Scientist: This site mixes greasy side chains with charged ones and exposed loop backbone. How does a binder cover the hydrophobic parts without stranding the polar groups? The target is large ribosomal subunit protein uL11B from Halalkalibacterium halodurans, and the binder is a nanobody.

Target: MEKVIKQIVTINLEAGKANPAKVGKDLAPTGINLLGFCNQYNEMTKLQLGLVVPAKITIYEDRSFNVKLKTPPAAFLLKKYAGVEKGAAQPGKEVVGSITTQQLRTIAEIKLPDLNTTSIDRAMKIIAGTARNMGINIEDD

Starting nanobody: QLQLVESGGGLVQAGGSMRLSCAASRNTDDYAMGWHRQAPGKQRELVAKIFATSTSYADSVKGRFTISRDNTKNTVYLQMNSLKVEDTAVYYCAAQRFGPVEIYWGQGTQVTVSS

The two are predicted to dock like this:
């Protein structure tokens, strides 16, 4: 019969490298089989290029779960394209890096499947907002 | 549909160098690009990858192999130095967007390192 959703958890993991120690903080309280999840995730991602592949885990009242893979967080992509390791401590006062408008479009295209819009222009505005909150400038060029 | 064509493989003496090339049929700025290899009887393994400005390498090739890309030519390179017999494998170029997305593979190029 229809299962009742208890909880939804999204975690960032490297493809093929999930283990109970890495996921325990986020998933042990949920009561699911941690080793079972890690084995399933690693099988689902074993042929990836070692990229970060977030997992959206839907957990049901009976402690069963469903795994859906997602695109990386916008903050992760922004840091990679800007070549920085951390966002600004004071975003309004400090700039830690920059990306071009073309790089912004590229990031928006990557994120578009997971955003609640089909418009690239709206996706770019969403990503630009995240960039501002991190101290990453968007440069025309 | 993205197509990938590898070139540059062949026979080389141990200690030698070789550069592999992977030409893409279109721009790949929104892809992670990488090289995998498969030796006889072994599983395909990731050798090197590049995404934006970030690179990473398998431990077995660190310091010997370098991945780079030229986006104006839609081409990714794998420079292989100090080659060893155990580097003998078919080398595959791969391209992938993040998430549960299709992996595009080239047809592979044979690298054979003789002692």
């Amino acid at each position: 019969m229809e299962k009742v959703i208890k909880q939804i958890v999204t975690i960032n993991l490297e493809a093929g490298k999930a283990n109970p120690a890495k996921v325990g903080k986020d998933l042990a309280p949920t009561g699911i089989n941690l080793l079972g999840f890690c084995n399933q995730y690693n099988e689902m991602t074993k042929l990836q290029l070692g990229l970060v592949v977030p997992a959206k885990i839907t957990i049901y009242e009976d402690r069963s779960f469903n795994v859906k893979l997602k695109t990386p967080p916008a903050a992760f992509l922004l840091k990679k394209y800007a070549g920085v390791e951390k966002g600004a401590a004071q975003p309004g006062k400090e700039v830690v890096g920059s990306i071009t408008t073309q790089q912004l479009r590229t990031i928006a295209e990557i994120k578009l499947p997971d955003l609640n819009t089909t418009s690239i222009d709206r996706a770019m505005k969403i990503i630009a907002g995240t960039a501002r909150n991190m101290g990453i400038n968007i440069e025309d060029d | 549909q993205l197509q990938l064509v590898e070139s540059g493989g062949g026979l080389v003496q141990a200690g030698g160098s070789m550069r592999l090339s992977c030409a893409a049929s279109r721009n790949t700025d929104d892809y992670a690009m990488g090289w995998h290899r498969q030796a006889p009887g072994k599983q395909r393994e990731l050798v090197a990858k590049i995404f934006a400005t970030s690179t990473s390498y398998a431990d077995s090739v660190k310091g010997r192999f370098t991945i780079s890309r030229d986006n104006t030519k839609n081409t990714v390179y794998l420079q292989m130095n100090s080659l060893k017999v155990e580097d003998t494998a078919v080398y595959y170029c791969a391209a992938q967007r993040f998430g549960p997305v299709e992996i595009y593979w080239g047809q592979g190029t044979q690298v054979t390192v003789s002692s």

Colleague: Every structure and binding outcome here comes from computation, not measurement. Numbering is sequential along each chain, with no antibody scheme. Each variant is compared with the reference, the best design so far.

Scientist: What does V101P do? Val101, in the binder's CDR3, has no steady target contact.

Colleague: Predicted affinity falls, so the start remains the reference. Pro101 only grazes target Gln48, and contacts shift elsewhere. Proline restricts the backbone, which may not suit this version of the loop.

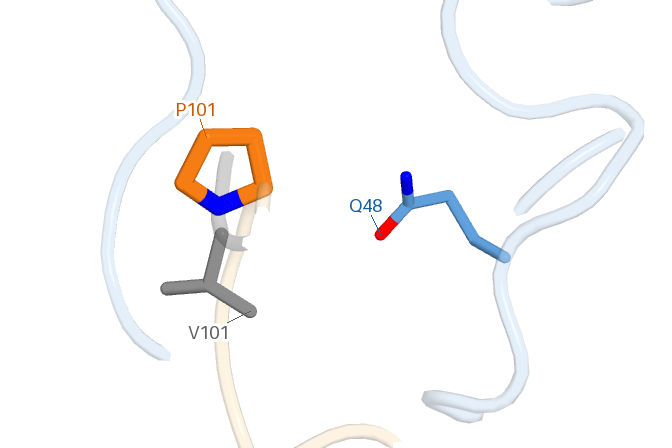
V101P is shown near target Gln48, with the old side chain gray, the new one orange and target residues blue. The close-ups each come from a single predicted structure, whose polar contacts are dashed; some don't hold up in repeat predictions, and the text doesn't count them.

Scientist: And K49Y? The binder's Lys49, in CDR2, rests against target Leu49, Gly50 and Leu51.

Colleague: It is predicted to be tolerated, with no real gain, and the reference stays. Tyrosine keeps those contacts and hydrogen-bonds to the target's Gly50 backbone, but binder Thr53 loses its bond to the target's Lys80 backbone. Gains and losses may cancel.

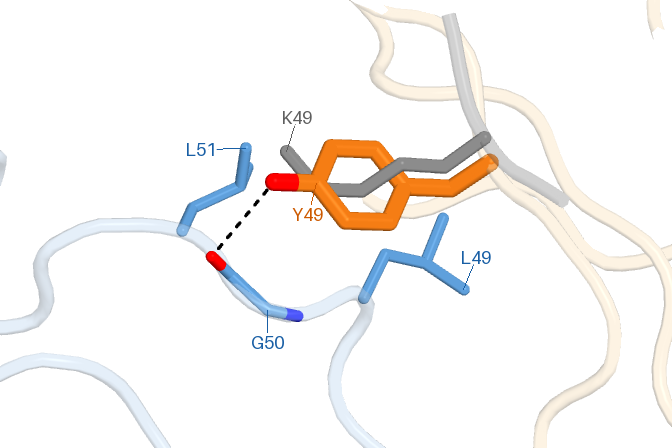
K49Y is shown with target Leu49, Gly50 and Leu51.

Scientist: What about A32G, S54D and R97L together? Binder Ala32 touches target Leu51, Ser54 hydrogen-bonds to target Lys80, and Arg97 brushes target Glu109.

Colleague: The modelled interaction gets far weaker, and the variant is dropped. No reliable binding arrangement emerges, so contacts cannot say which substitution is responsible.

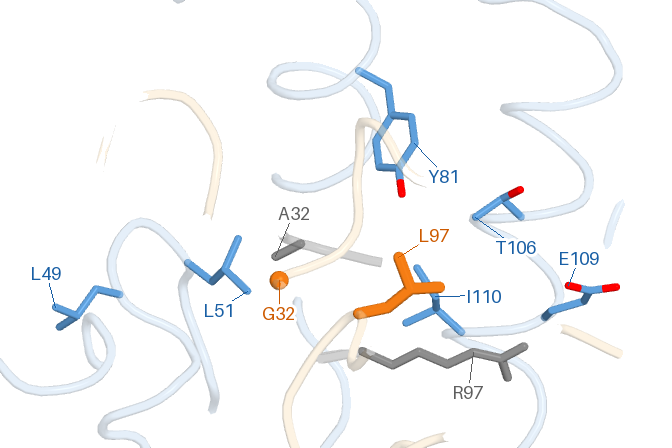
R97L and A32G are shown with target residues including Leu51, Glu109 and Ile110.

Scientist: Suppose S54D comes with A52V and P100F? Besides Ser54's bond, binder Ala52 touches target Tyr81, and Pro100 meets target Leu69 and Lys70.

Colleague: Predicted affinity decreases, leaving the reference unchanged. Asp54 forms a salt bridge with target Lys80, Val52 covers that lysine and target Tyr81, and Phe100 reaches target Pro113. These look attractive, but some packing on target Leu49, Gly50 and Leu51 disappears, which might outweigh them.

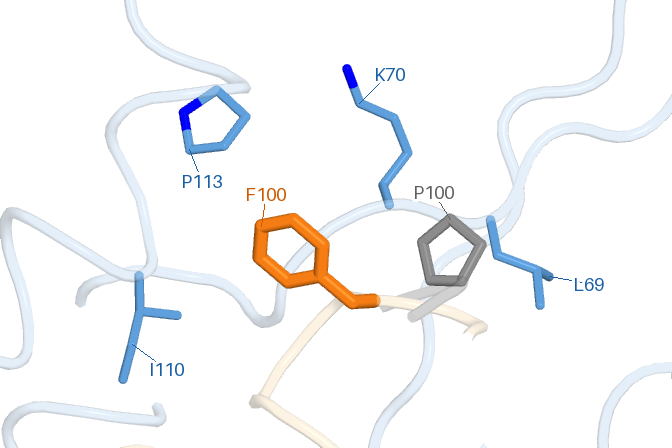
P100F is shown with target Leu69, Lys70, Ile110 and Pro113.

Scientist: How about P100F with M33V and F98P? Binder Met33 hardly reaches target Leu49, while Phe98 sits among target Leu51, Pro72, Phe76, Leu77 and Ile110.

Colleague: Predicted affinity rises sharply, and this becomes the reference. Pro98 keeps target Leu51 and Pro72, and Val33 has no steady contact. Phe100 lies against target Pro113 while its backbone hydrogen-bonds to target Gln48. That bond is absent from the previous Phe100 variant, so Pro98 may reshape CDR3 to allow it, though no substitution can take sole credit.

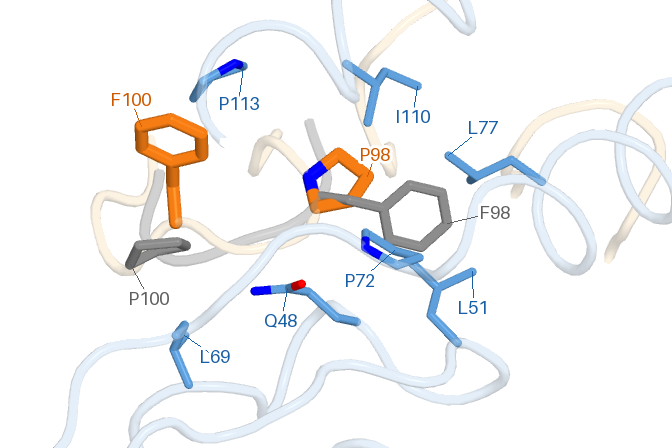
F98P and P100F are shown with target residues including Gln48, Leu51, Pro72 and Pro113.

Scientist: From there, what do S54D, V101P and I103F do? Binder Ser54 still bonds to target Lys80, Val101 now touches target Met44 and Leu69, and Ile103 meets target Leu47.

Colleague: The modelled interaction gets stronger, and all three carry forward. Asp54 pairs its charge with target Lys80, Pro101 keeps valine's partners, and the broader Phe103 spans target Lys46 and Leu47. Binder Gln96 also gains a bond to the target's Leu47 backbone. Proline may suit the altered loop, or its companions may cover its cost.

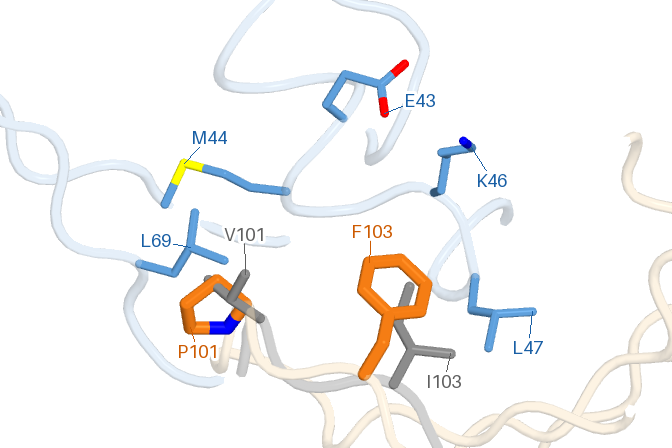
I103F and V101P are shown with target Glu43, Met44, Lys46, Leu47 and Leu69.

Scientist: And D29H with T53Y? Binder Asp29 bonds through its backbone to target Tyr81, and Thr53 just grazes target Lys80.

Colleague: Predicted affinity is about level, so neither is kept. His29 hydrogen-bonds to target Thr106 and Glu109, and Tyr53 to target Gln103. Such bonds may only repay the cost of taking polar groups out of water.

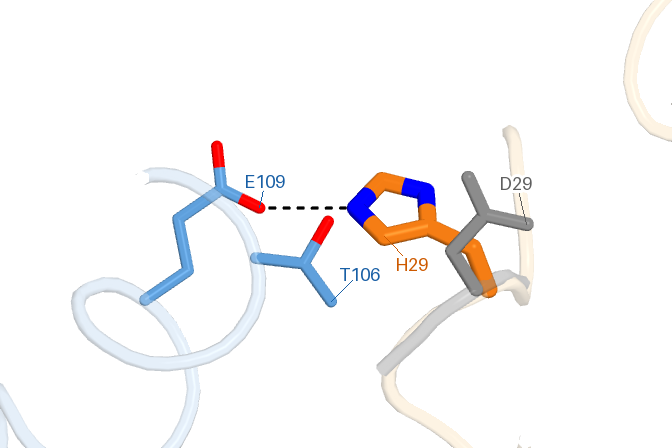
D29H is shown with target Thr106 and Glu109.

Scientist: What of T28V, D30A and F103Y? Binder Thr28 has no steady partner, Asp30 touches target Ile110 near the like-charged Glu109, and Phe103 covers target Lys46 and Leu47.

Colleague: The set is predicted to be tolerated, without displacing the reference. Val28 stays free, Ala30 keeps the packing without the repulsion, and Tyr103 bonds to the backbone of target Glu43 and Lys46. Losing binder Asp29's bond to target Tyr81 may offset those gains.

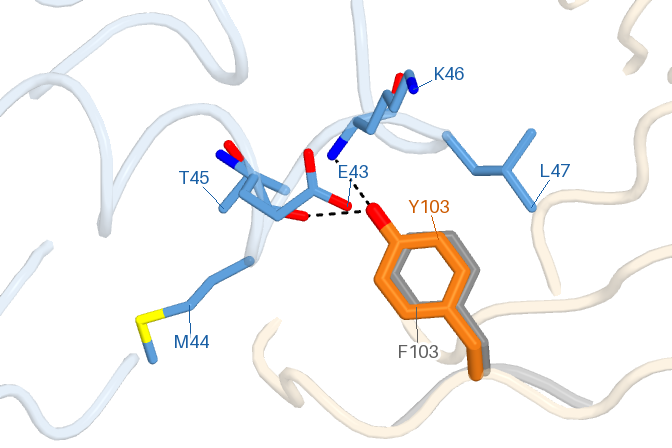
F103Y is shown with the target stretch from Glu43 to Leu47.

Scientist: How do A32W and Q96F fare? Binder Ala32 touches target Leu47. Gln96 hydrogen-bonds to target Gln48 and the backbone of target Met44 and Leu47.

Colleague: Predicted affinity falls steeply, and the reference stands. The binder cannot be placed with confidence. Phenylalanine cannot supply glutamine's hydrogen bonds, and tryptophan may crowd the target loop, so either could be responsible.

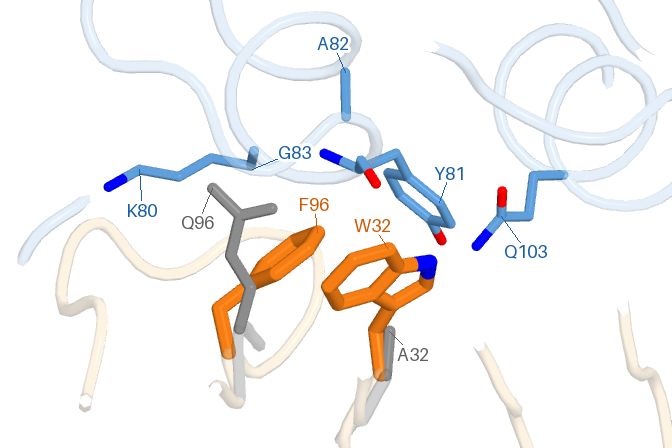
Q96F and A32W are shown with the old binder overlaid on the new pose, near target Lys80, Tyr81 and Gln103.

Scientist: What about F100L alone? The binder's Phe100 ring lies on target Pro113, and its backbone bonds to target Gln48.

Colleague: The modelled interaction probably gets weaker, so phenylalanine stays. Leucine keeps the backbone bond but loses target Pro113, while binder Pro101 loses its packing and Gln96 its bond to target Leu47. The ring may help seat the whole loop.

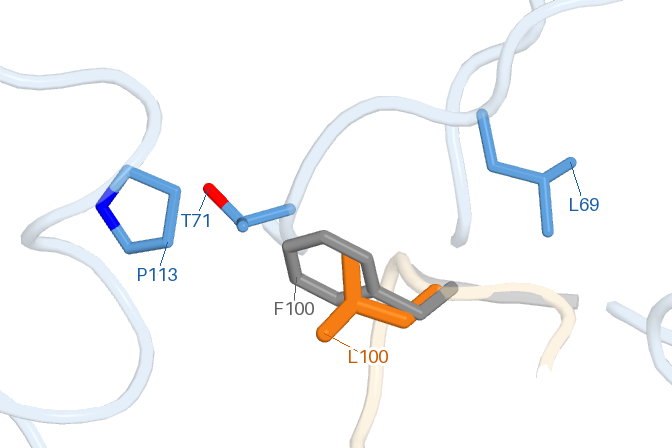
F100L is shown with target Leu69, Thr71 and Pro113.

Scientist: And A52V alone, where binder Ala52 rests against target Tyr81?

Colleague: That substitution is predicted to be advantageous and joins the reference. Valine touches the same tyrosine, perhaps covering it more fully. The contacts don't explain the gain well, since binder Phe51 loses target Ile110 and Arg97 loses a bond to the target's Glu109 backbone.

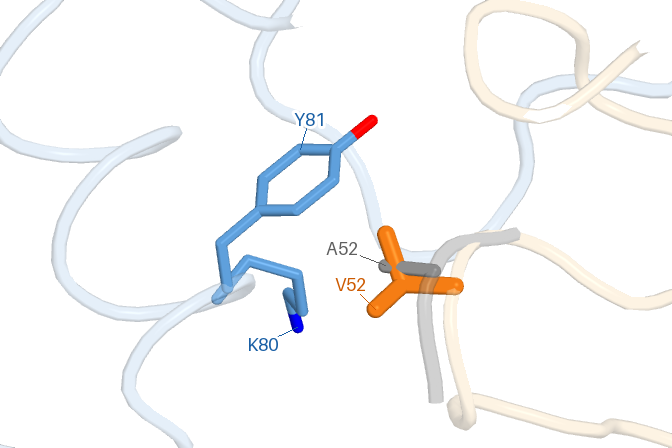
A52V is shown with target Lys80 and Tyr81.

Scientist: What happens with T28V, S56D and R97L? Binder Thr28 and Ser56 lack steady contacts, and Arg97's backbone bonds to target Gln48.

Colleague: Predicted affinity decreases, and the variant is set aside. Val28 still has no partner, Asp56 skims target Leu49, and Leu97 only brushes target Gln48. The missing bond may matter, and both variants carrying R97L lose ground, but neither isolates it.

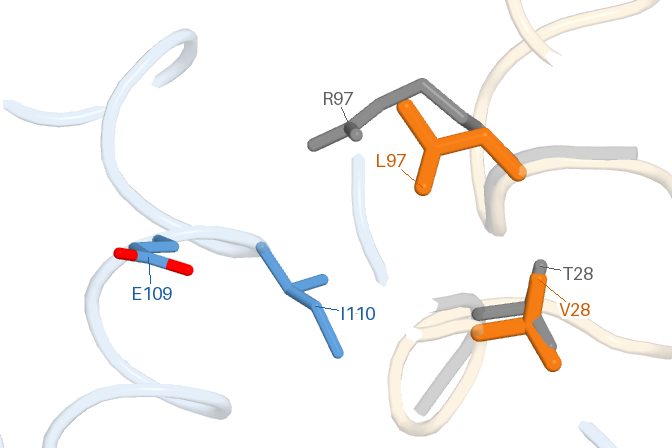
R97L and T28V are shown with target Glu109 and Ile110.

Scientist: What if A32G and S56D are paired? Binder Ala32 touches target Leu47, while Ser56 has no steady partner.

Colleague: Predicted affinity increases, giving a new reference. Gly32 scarcely meets target Leu47, and Asp56 settles against target Leu49. The binder's framework Leu46 gains target Lys46 and Leu47, and binder Lys49 moves its hydrogen bond from the backbone of target Leu49 to that of target Lys46. Removing a methyl may let this target loop settle closer. Both substitutions also appear in losing variants, so their company seems to matter.

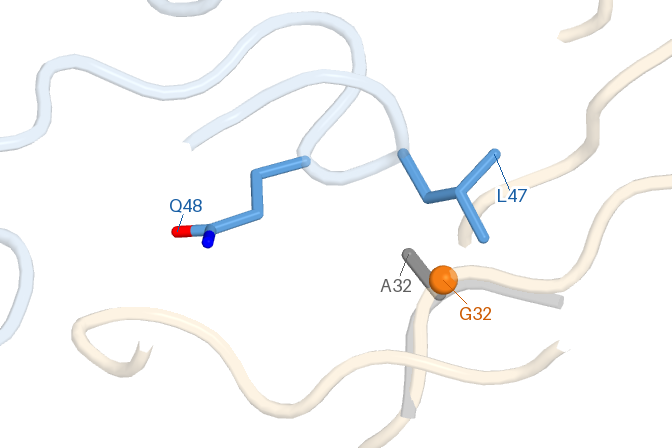
A32G is shown with target Leu47 and Gln48.

Scientist: And Q96W with P101I? Binder Gln96 bonds to target Met44, Leu47 and Gln48, and Pro101 lies against target Met44 and Leu69.

Colleague: The pair is predicted to be severely damaging and is not kept. No dependable complex emerges. Both variants that put an aromatic at binder position 96 end this way, suggesting that glutamine's hydrogen bonds matter, although each carries another substitution.

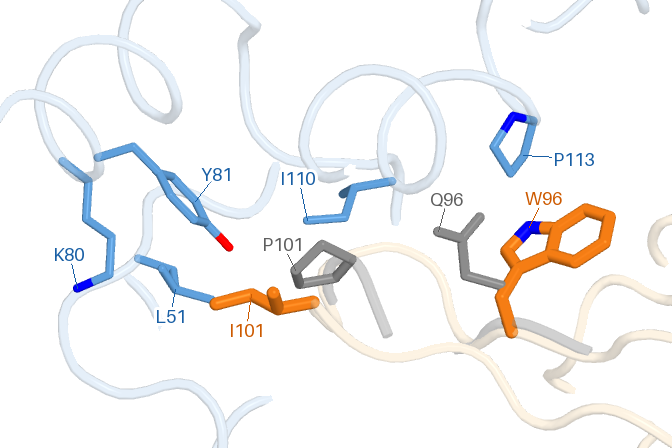
Q96W and P101I are shown with the old binder overlaid on the new pose, near target Leu51, Lys80, Tyr81, Ile110 and Pro113.

Scientist: Which design comes out best overall?

Colleague: The one carrying A32G, M33V, A52V, S54D, S56D, F98P, P100F, V101P and I103F. Its predicted affinity is far above the start's, and its interface is modelled with confidence.

Final nanobody: QLQLVESGGGLVQAGGSMRLSCAASRNTDDYGVGWHRQAPGKQRELVAKIFVTDTDYADSVKGRFTISRDNTKNTVYLQMNSLKVEDTAVYYCAAQRPGFPEFYWGQGTQVTVSS

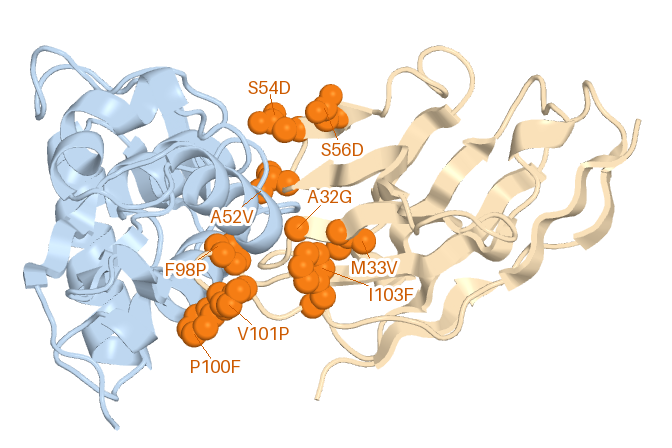
The whole final complex is shown with the target pale blue, the binder pale orange and side chains that differ from the start as orange spheres.

Scientist: So what does this target want from a binder?

Colleague: The predictions favor a CDR3 that satisfies the polar groups from target Met44 to Gln48, using the binder's Gln96 side chain and its backbone from Arg97 to Phe100. Rings surround those bonds: Pro98 on target Leu51, Pro72 and Ile110, Phe100 on target Pro113, Pro101 on target Met44 and Leu69, and an aromatic at binder position 103 on target Lys46 and Leu47.

In CDR2, they favor hydrophobic Phe51 and Val52 against target Lys80 and Tyr81, with acidic Asp54 meeting that lysine's charge. Binder Gly32 and Asp56 are favored as a pair.

They argue against aromatics at binder position 96, bulk at 32, and leucine at 97 or probably 100, though most of that evidence comes from combined substitutions. Extra hydrogen bonds from binder positions 29, 49, 53 and 103 bring no net predicted gain in the variants with histidine or tyrosine there.